User: How does a small protein grip a surface where charged side chains crowd around exposed strand backbone and a few nonpolar groups? The target is a response regulator receiver protein from Syntrophobacter fumaroxidans, and the binder has 86 residues.

Target: MRSFGGLRAGFQGVVMALVLVLDDERDACQLMARIISSFGHEVKAFTDSEEALKWVTRVEPDLALLDVGLRGSYGIDVVDRFLRIRPKLKAILITGYPSMATAGEAFHSGTLDLLVKPVELDELEARVRLALGLIK

Starting binder: MAELTEEEREDNIETAKDILKDVRHDLENGPDWINNGIGKQFQQLVEEVGGAEKKPEVVANQELDQETLEAKEEVLEEILEELESQ

Here is the predicted structure of the unmutated complex.
């Protein structure tokens, strides 16, 4: 159960993190942004990876949630491009294709986590908190 | 207060315009629980351009109410005027 005041702790000016959300499907992107906001974080959301990549050159998010609707290596390439700009950026790649997504040790560099669709809300919250260093 | 390179100035102008777009959208359409990172981006921008001490309560406030958004809008407009006048 989420804390009663976590979302609107922002009523008193406390925000936990800035989370970038990238999802090439607009409705899914908005839904994810609402979910992450309900955990008490600020969200900057994109449907276009090039716009998100340009944005991270100017702004440093605390975490990236990347759901780019991909088959094979494209999601890996997007993650790699983010990490070239922000080497310490924590990322969670969200995929419906677990057999393709688990192939490389590159996903386990310590900055990348993998979530397989469908994603349970409690699991997502726990993984986000872990990536942000809020739990061990 | 810090001297900016031309690239830093252009990046800060683009960031200020991006934040301002979101602030104005929220002012026009009412409060929304989904923000576009206004608070954190605003804080980072003000720290980059060296104006945080002018209105620290505006910088620290992460509320999305109308009064707070109007205060941030005013600061963003001042930042843009300064950056674009250089």

Expert: It has to repay the cost of displacing water with well-matched charges, hydrogen bonds and packing. All structures and binding effects here are computed predictions, not measurements. Initially, the binder's first helix presents acidic side chains to target Lys44 and Lys54, a loop meets the target strand at Val43, and the second helix reaches target Glu42, Trp55 and Glu60. Each round modifies the incumbent, the best binder so far.

User: What do glutamate 14 to arginine and glutamate 63 to histidine do?

Expert: Predicted binding is much weaker, with no reliable placement of the binder. Its Glu14 forms a salt bridge with target Lys54 and rests against target Arg58, so arginine probably meets repulsion. Binder Glu63 only grazes the target, though its share cannot be separated.

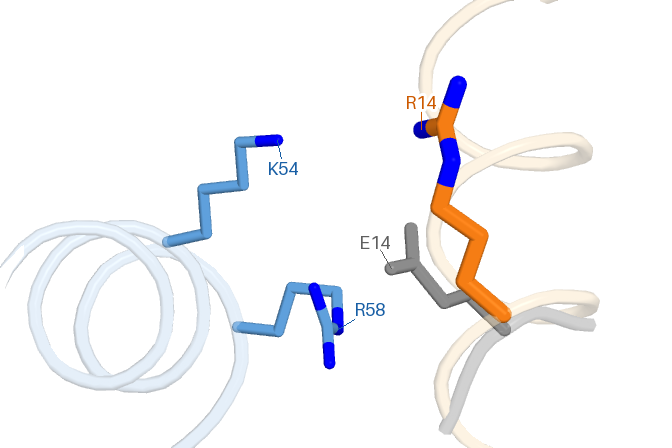
Glutamate 14 to arginine near target Lys54 and Arg58, with the old side chain gray, the new one orange and target residues blue. Throughout, dashed lines are the polar contacts of just the one model drawn; the text counts only contacts that most of the models share.

User: And isoleucine 34 to valine, asparagine 36 to tyrosine, glycine 37 to alanine and glutamine 62 to glutamate?

Expert: They leave predicted binding far weaker and the arrangement uncertain. Binder Ile34 touches target Arg34, and binder Gly37 hydrogen-bonds to target Val43, backbone to backbone; the other two sit at the fringe. An added methyl might crowd that pairing, but any of the four could be responsible.

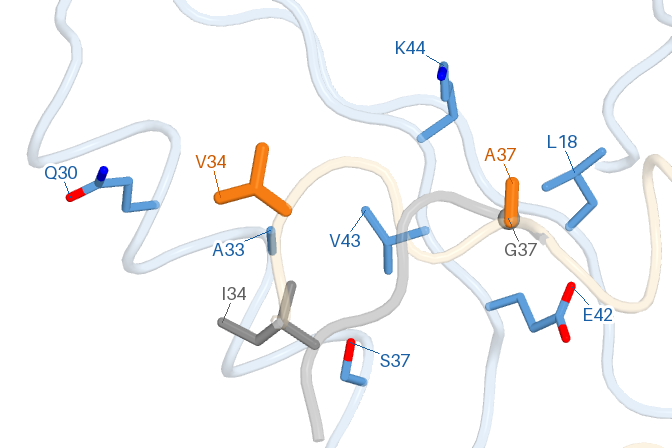
Glycine 37 to alanine and isoleucine 34 to valine, with target Gln30, Ala33, Val43 and Lys44.

User: What about aspartate 22 to serine?

Expert: Predicted binding is weaker, and no dependable complex emerges. Neutral serine cannot replace this first-helix aspartate's salt bridge to target Lys44, which likely explains the loss.

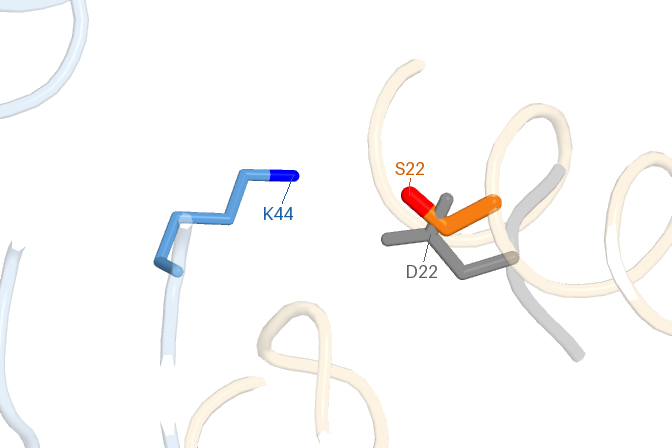
Aspartate 22 to serine beside target Lys44.

User: Aspartate 18 to tryptophan?

Expert: The prediction is far weaker binding, without a trustworthy structure. Binder Asp18 also pairs with target Lys44. Tryptophan removes the charge and adds bulk, and either could hurt.

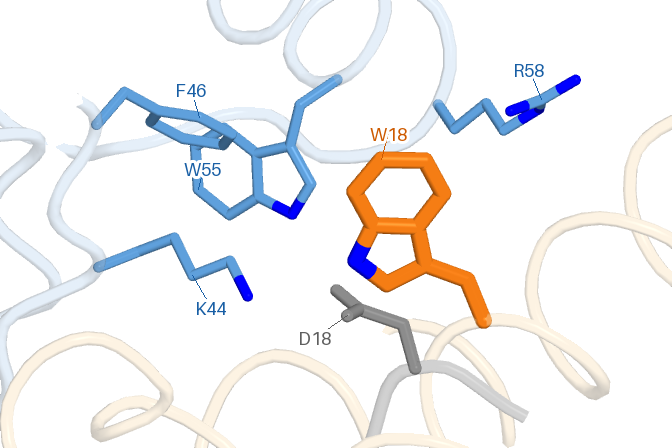
Aspartate 18 to tryptophan among target Lys44, Phe46, Trp55 and Arg58.

User: How about glutamate 14 to aspartate, tryptophan 33 to glutamate and asparagine 35 to histidine?

Expert: Predicted binding is weaker, and the docking is unresolved. Aspartate keeps the charge but may fall short of target Lys54. In the binder's loop, Trp33 skims target Ser37 and Asn35 leans on target Glu42, so the cause could also lie there.

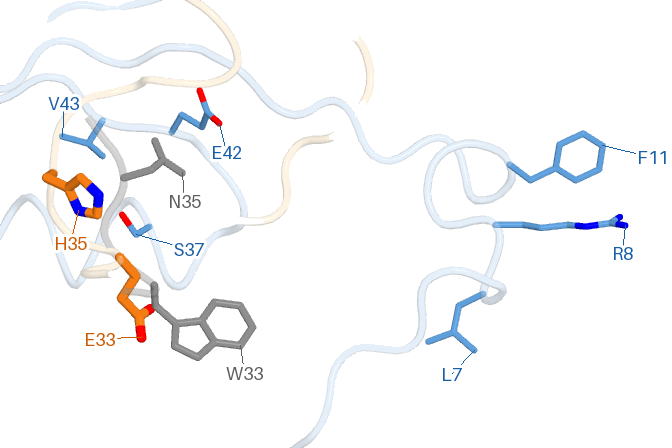
Asparagine 35 to histidine and tryptophan 33 to glutamate, with target Ser37, Glu42 and Val43.

User: Glycine 39 to serine with glutamine 62 to leucine?

Expert: Predicted binding is stronger, and this becomes the incumbent. Ser39, in the binder's second helix, keeps the backbone hydrogen bond to target Glu42 and adds one through its hydroxyl. Binder Leu62 finds a nonpolar partner in target Met16, where glutamine only brushed target Glu42. The binder repositions, and its Glu14 gains a salt bridge to target Arg58. Both substitutions plausibly contribute.

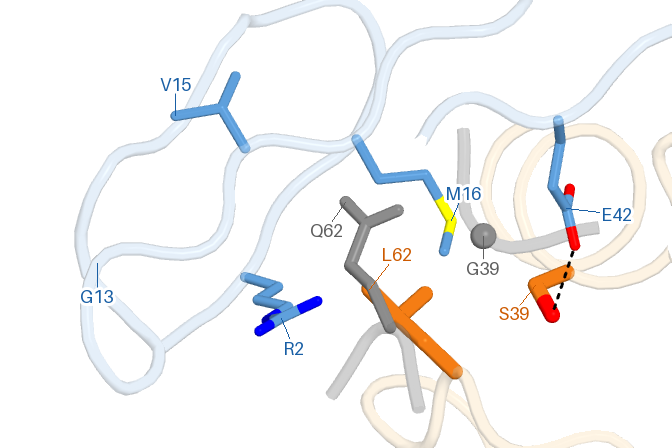
Glutamine 62 to leucine and glycine 39 to serine near target Met16 and Glu42.

User: Glutamine 41 to isoleucine?

Expert: Much weaker binding is predicted, with no convincing fit. Binder Gln41 hydrogen-bonds to target Trp55 while lying against it and target Val59. Isoleucine cannot make that bond, suggesting that nonpolar contact is not enough here.

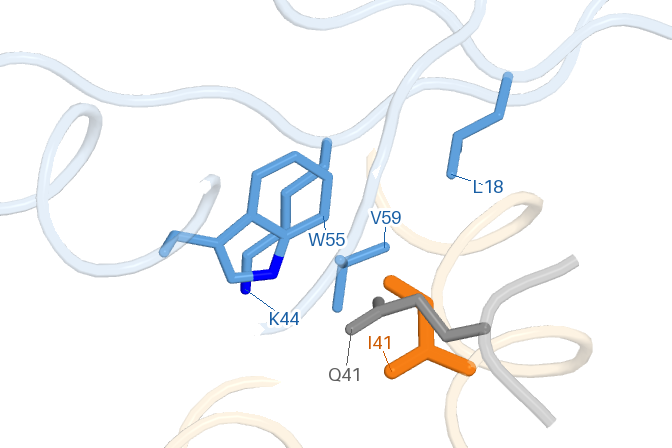
Glutamine 41 to isoleucine beside target Trp55 and Val59.

User: Lysine 40 to arginine, glutamine 41 to arginine and leucine 64 to isoleucine?

Expert: Again predicted binding is far weaker and the placement doubtful. Binder Lys40 lies across target Met16, Ala17, Leu18 and Glu42, hydrogen-bonding to the Met16 backbone. Arginine may be too broad there, or unable to mimic glutamine at target Trp55. Binder Leu64 has no lasting contact.

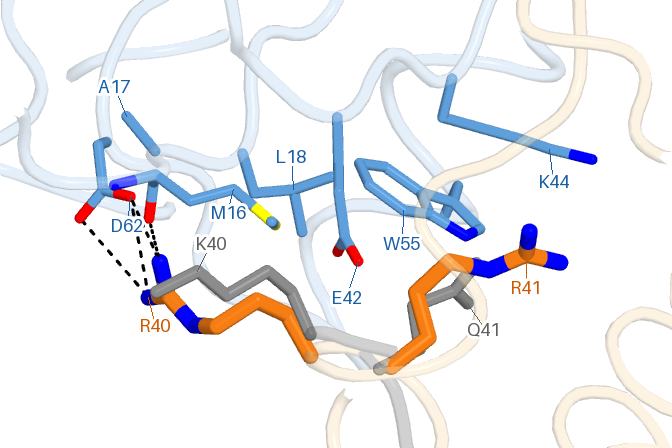
Lysine 40 to arginine and glutamine 41 to arginine, with target Met16, Leu18, Glu42 and Trp55.

User: Valine 23 to alanine, aspartate 26 to tyrosine, isoleucine 34 to phenylalanine and glutamine 44 to isoleucine?

Expert: Together they give stronger predicted binding and a new incumbent. The binder resettles, and its residue 34 trades target Ala33, Arg34 and Ser37 for target Arg26 and Ala45. Binder Ile44 loses glutamine's hydrogen bond to the target Glu60 backbone, while binder positions 23 and 26 stay off the interface. The ring's packing may drive the gain, but it is not isolated.

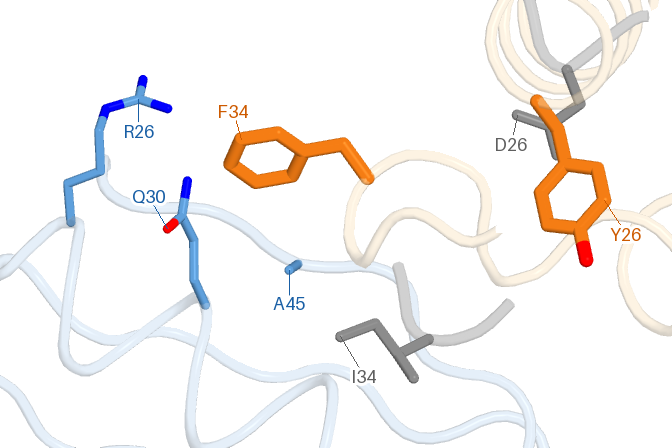
Isoleucine 34 to phenylalanine and aspartate 26 to tyrosine near target Arg26, Gln30 and Ala45, with the old binder overlaid on the new pose.

User: Tryptophan 33 to tyrosine?

Expert: Predicted binding is much stronger, and the substitution is kept. Tryptophan rests on target Gln30 and Ala33, yet tyrosine makes no persistent contact. Binder Asn35 now nestles against target Ala45 and hydrogen-bonds to its backbone, while binder Lys40 loses its packing against target Glu42. Perhaps the smaller ring lets the loop settle.

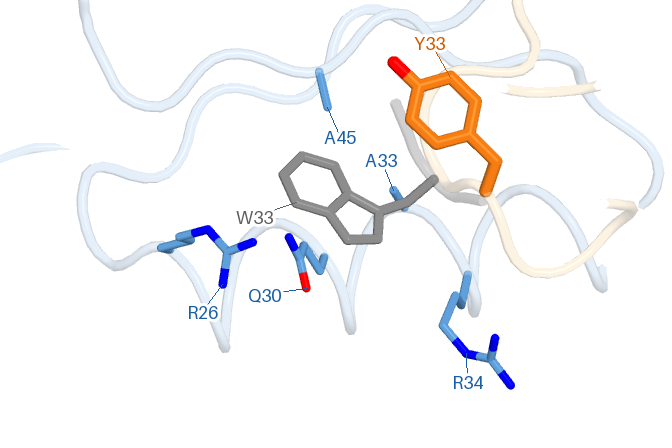
Tryptophan 33 to tyrosine near target Gln30, Ala33 and Ala45.

User: Leucine 4 to phenylalanine, isoleucine 44 to glutamine and glycine 51 to leucine?

Expert: All three carry forward, as predicted binding is stronger. Binder Gln44 restores the hydrogen bond to the target Glu60 backbone, which isoleucine cannot offer. That is the likeliest cause, although binder positions 4 and 51, away from the interface, could act indirectly.

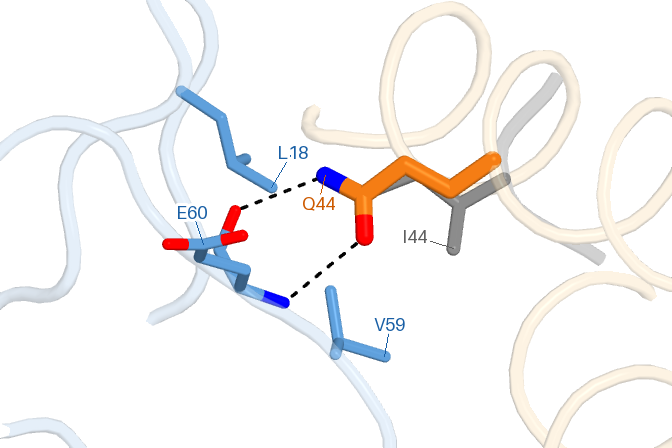
Isoleucine 44 to glutamine beside target Leu18, Val59 and Glu60.

User: Aspartate 22 to lysine and phenylalanine 34 to methionine?

Expert: Predicted binding is far weaker, with no settled arrangement. Lysine puts like charge where aspartate pairs with target Lys44, and methionine removes a ring now seated on target Gln30, Ala33 and Ala45. Either could be costly.

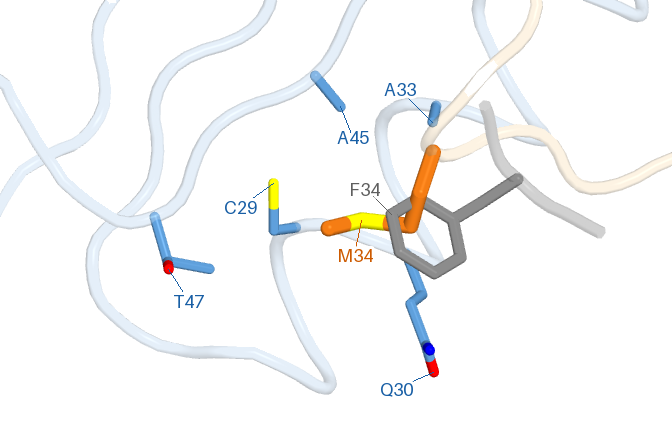
Phenylalanine 34 to methionine among target Gln30, Ala33 and Ala45.

User: Isoleucine 38 to lysine?

Expert: This makes predicted binding much weaker and the complex ill-defined. Binder Ile38 only grazes target Glu42, so contacts do not explain it. Lysine might disturb the start of the binder's second helix.

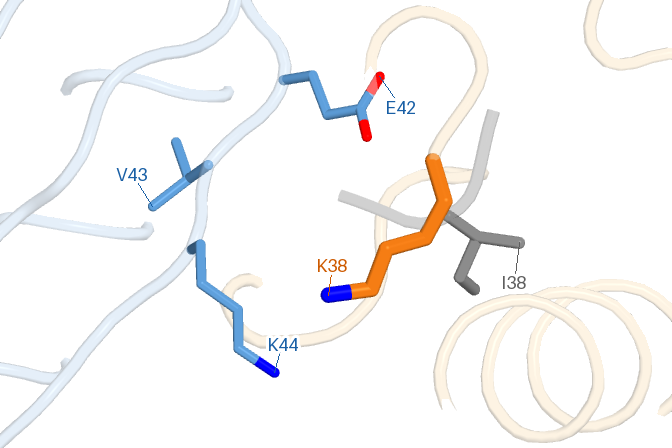
Isoleucine 38 to lysine near target Glu42, Val43 and Lys44.

User: Aspartate 18 to threonine, serine 39 to phenylalanine, glutamine 44 to methionine and glutamate 63 to aspartate?

Expert: Far weaker binding is predicted, and no credible docking. The first three remove side chains that make salt bridges to target Lys44 and Arg58 and hydrogen bonds to target Glu42 and Glu60. The losses probably add up; binder Glu63 has no stable partner.

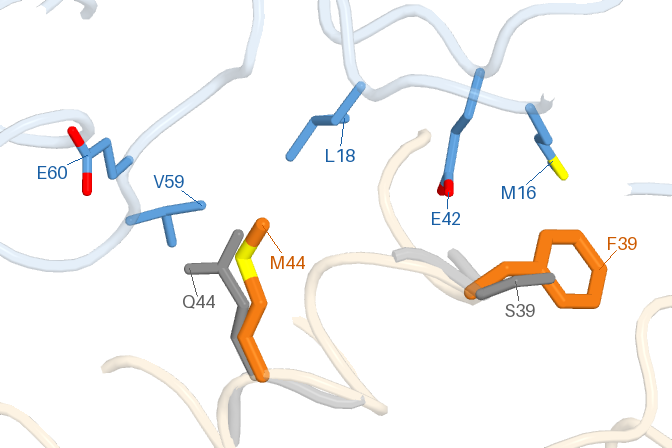
Glutamine 44 to methionine and serine 39 to phenylalanine, with target Glu42, Val59 and Glu60.

User: Glutamate 14 to glutamine and serine 39 to histidine?

Expert: Predicted binding is weaker. Binder Gln14 still touches target Arg58 but forms no salt bridge to it or to Lys54. Binder His39 keeps only the backbone hydrogen bond to target Glu42, plus some packing. Binder Asp18, Asn35 and Asn36 also lose bonds, to target Lys44, Ala45 and Ser37 respectively, suggesting the disturbance spreads.

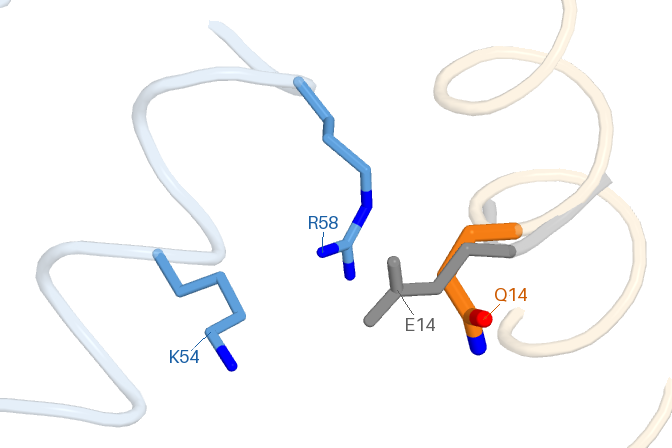
Glutamate 14 to glutamine beside target Lys54 and Arg58.

User: Glutamine 41 to methionine, valine 59 to isoleucine and glutamate 63 to tryptophan?

Expert: The result is much weaker predicted binding, with no reliable structure. Binder positions 59 and 63 make no regular contact, so suspicion falls on losing glutamine's hydrogen bond to target Trp55, as with isoleucine.

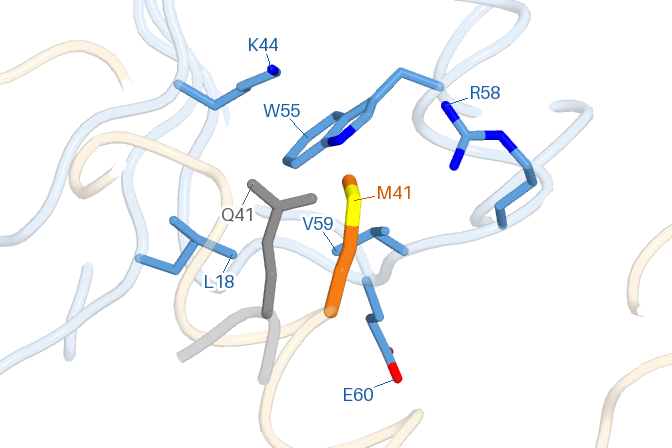
Glutamine 41 to methionine near target Trp55 and Val59, with the variant overlaid on the earlier design's pose.

User: Asparagine 36 to threonine and serine 39 to glycine?

Expert: Predicted binding becomes far weaker. Binder Thr36 keeps the bonds to the target Val43 backbone but loses the one to target Ser37, and binder Gly39 hardly reaches target Glu42. The binder moves, breaking its Asp18 bridge to target Arg58 and its Asn35 bond to target Ala45. The original pair may hold the loop in register.

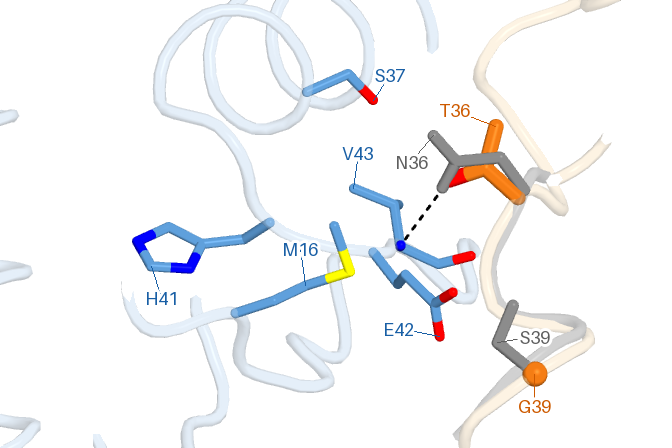
Asparagine 36 to threonine and serine 39 to glycine, with target Ser37, Glu42 and Val43.

User: Aspartate 32 to tyrosine, lysine 40 to valine and glutamine 44 to tyrosine?

Expert: Predicted binding is much weaker. Binder Tyr32 gains a backbone hydrogen bond to target Arg34, and binder Val40 and Tyr44 reach target Phe4, but those two give up bonds to the target Met16 and Glu60 backbones. As the binder shifts, its Asn35 and Asn36 lose hydrogen bonds too. The new packing apparently cannot compensate.

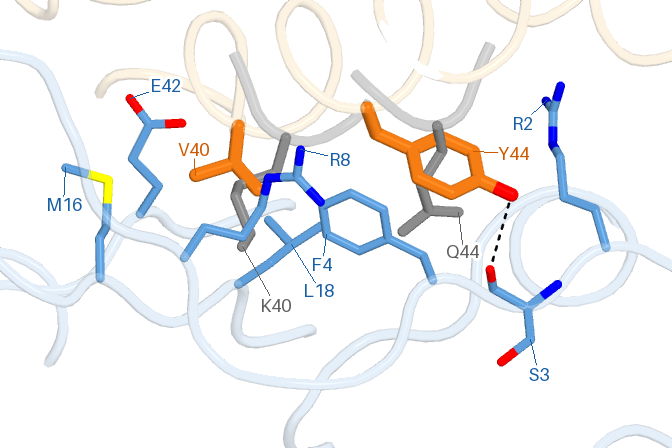
Lysine 40 to valine and glutamine 44 to tyrosine, with target Phe4, Met16, Leu18 and Glu42.

User: Which design comes out best, and what does this target want?

Expert: The incumbent from round 11, whose interface is confidently modelled and whose predicted binding is much stronger than the starting binder's.

Final binder: MAEFTEEEREDNIETAKDILKDARHYLENGPDYFNNGISKQFQQLVEEVGLAEKKPEVVANLELDQETLEAKEEVLEEILEELESQ

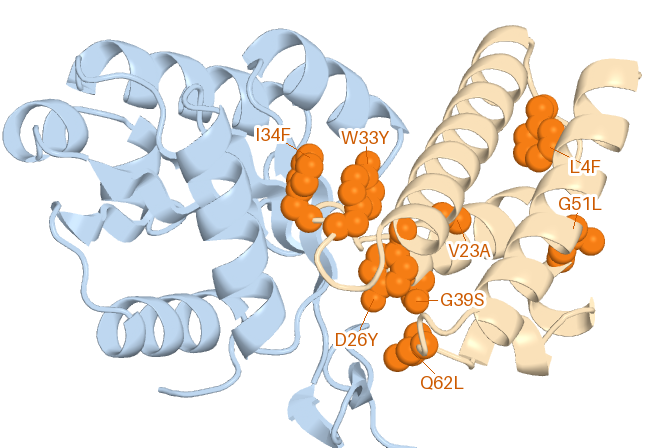
The final complex, with the target pale blue, the binder pale orange and side chains that differ from the start as orange spheres.

The predictions favor acidic binder residues, Glu14, Asp18 and Asp22, facing target Lys44, Lys54 and Arg58. In the binder's loop, they favor tyrosine over tryptophan at 33, Phe34 against target Gln30, Ala33 and Ala45, and Asn35, Asn36 and Gly37 bonding along the target strand. The binder's second helix does best with hydrogen-bonding side chains: Ser39 for target Glu42, Lys40 for the target Met16 backbone, Gln41 for target Trp55 and Gln44 for the target Glu60 backbone. Binder Leu62 adds nonpolar contact with target Met16.

Several of these preferences rest on grouped substitutions; the clearest evidence concerns binder positions 18, 22, 33, 38 and 41. The predictions argue against neutralizing or reversing the acidic patch, putting lysine in place of binder Ile38, and trading well-placed hydrogen bonds for nonpolar bulk.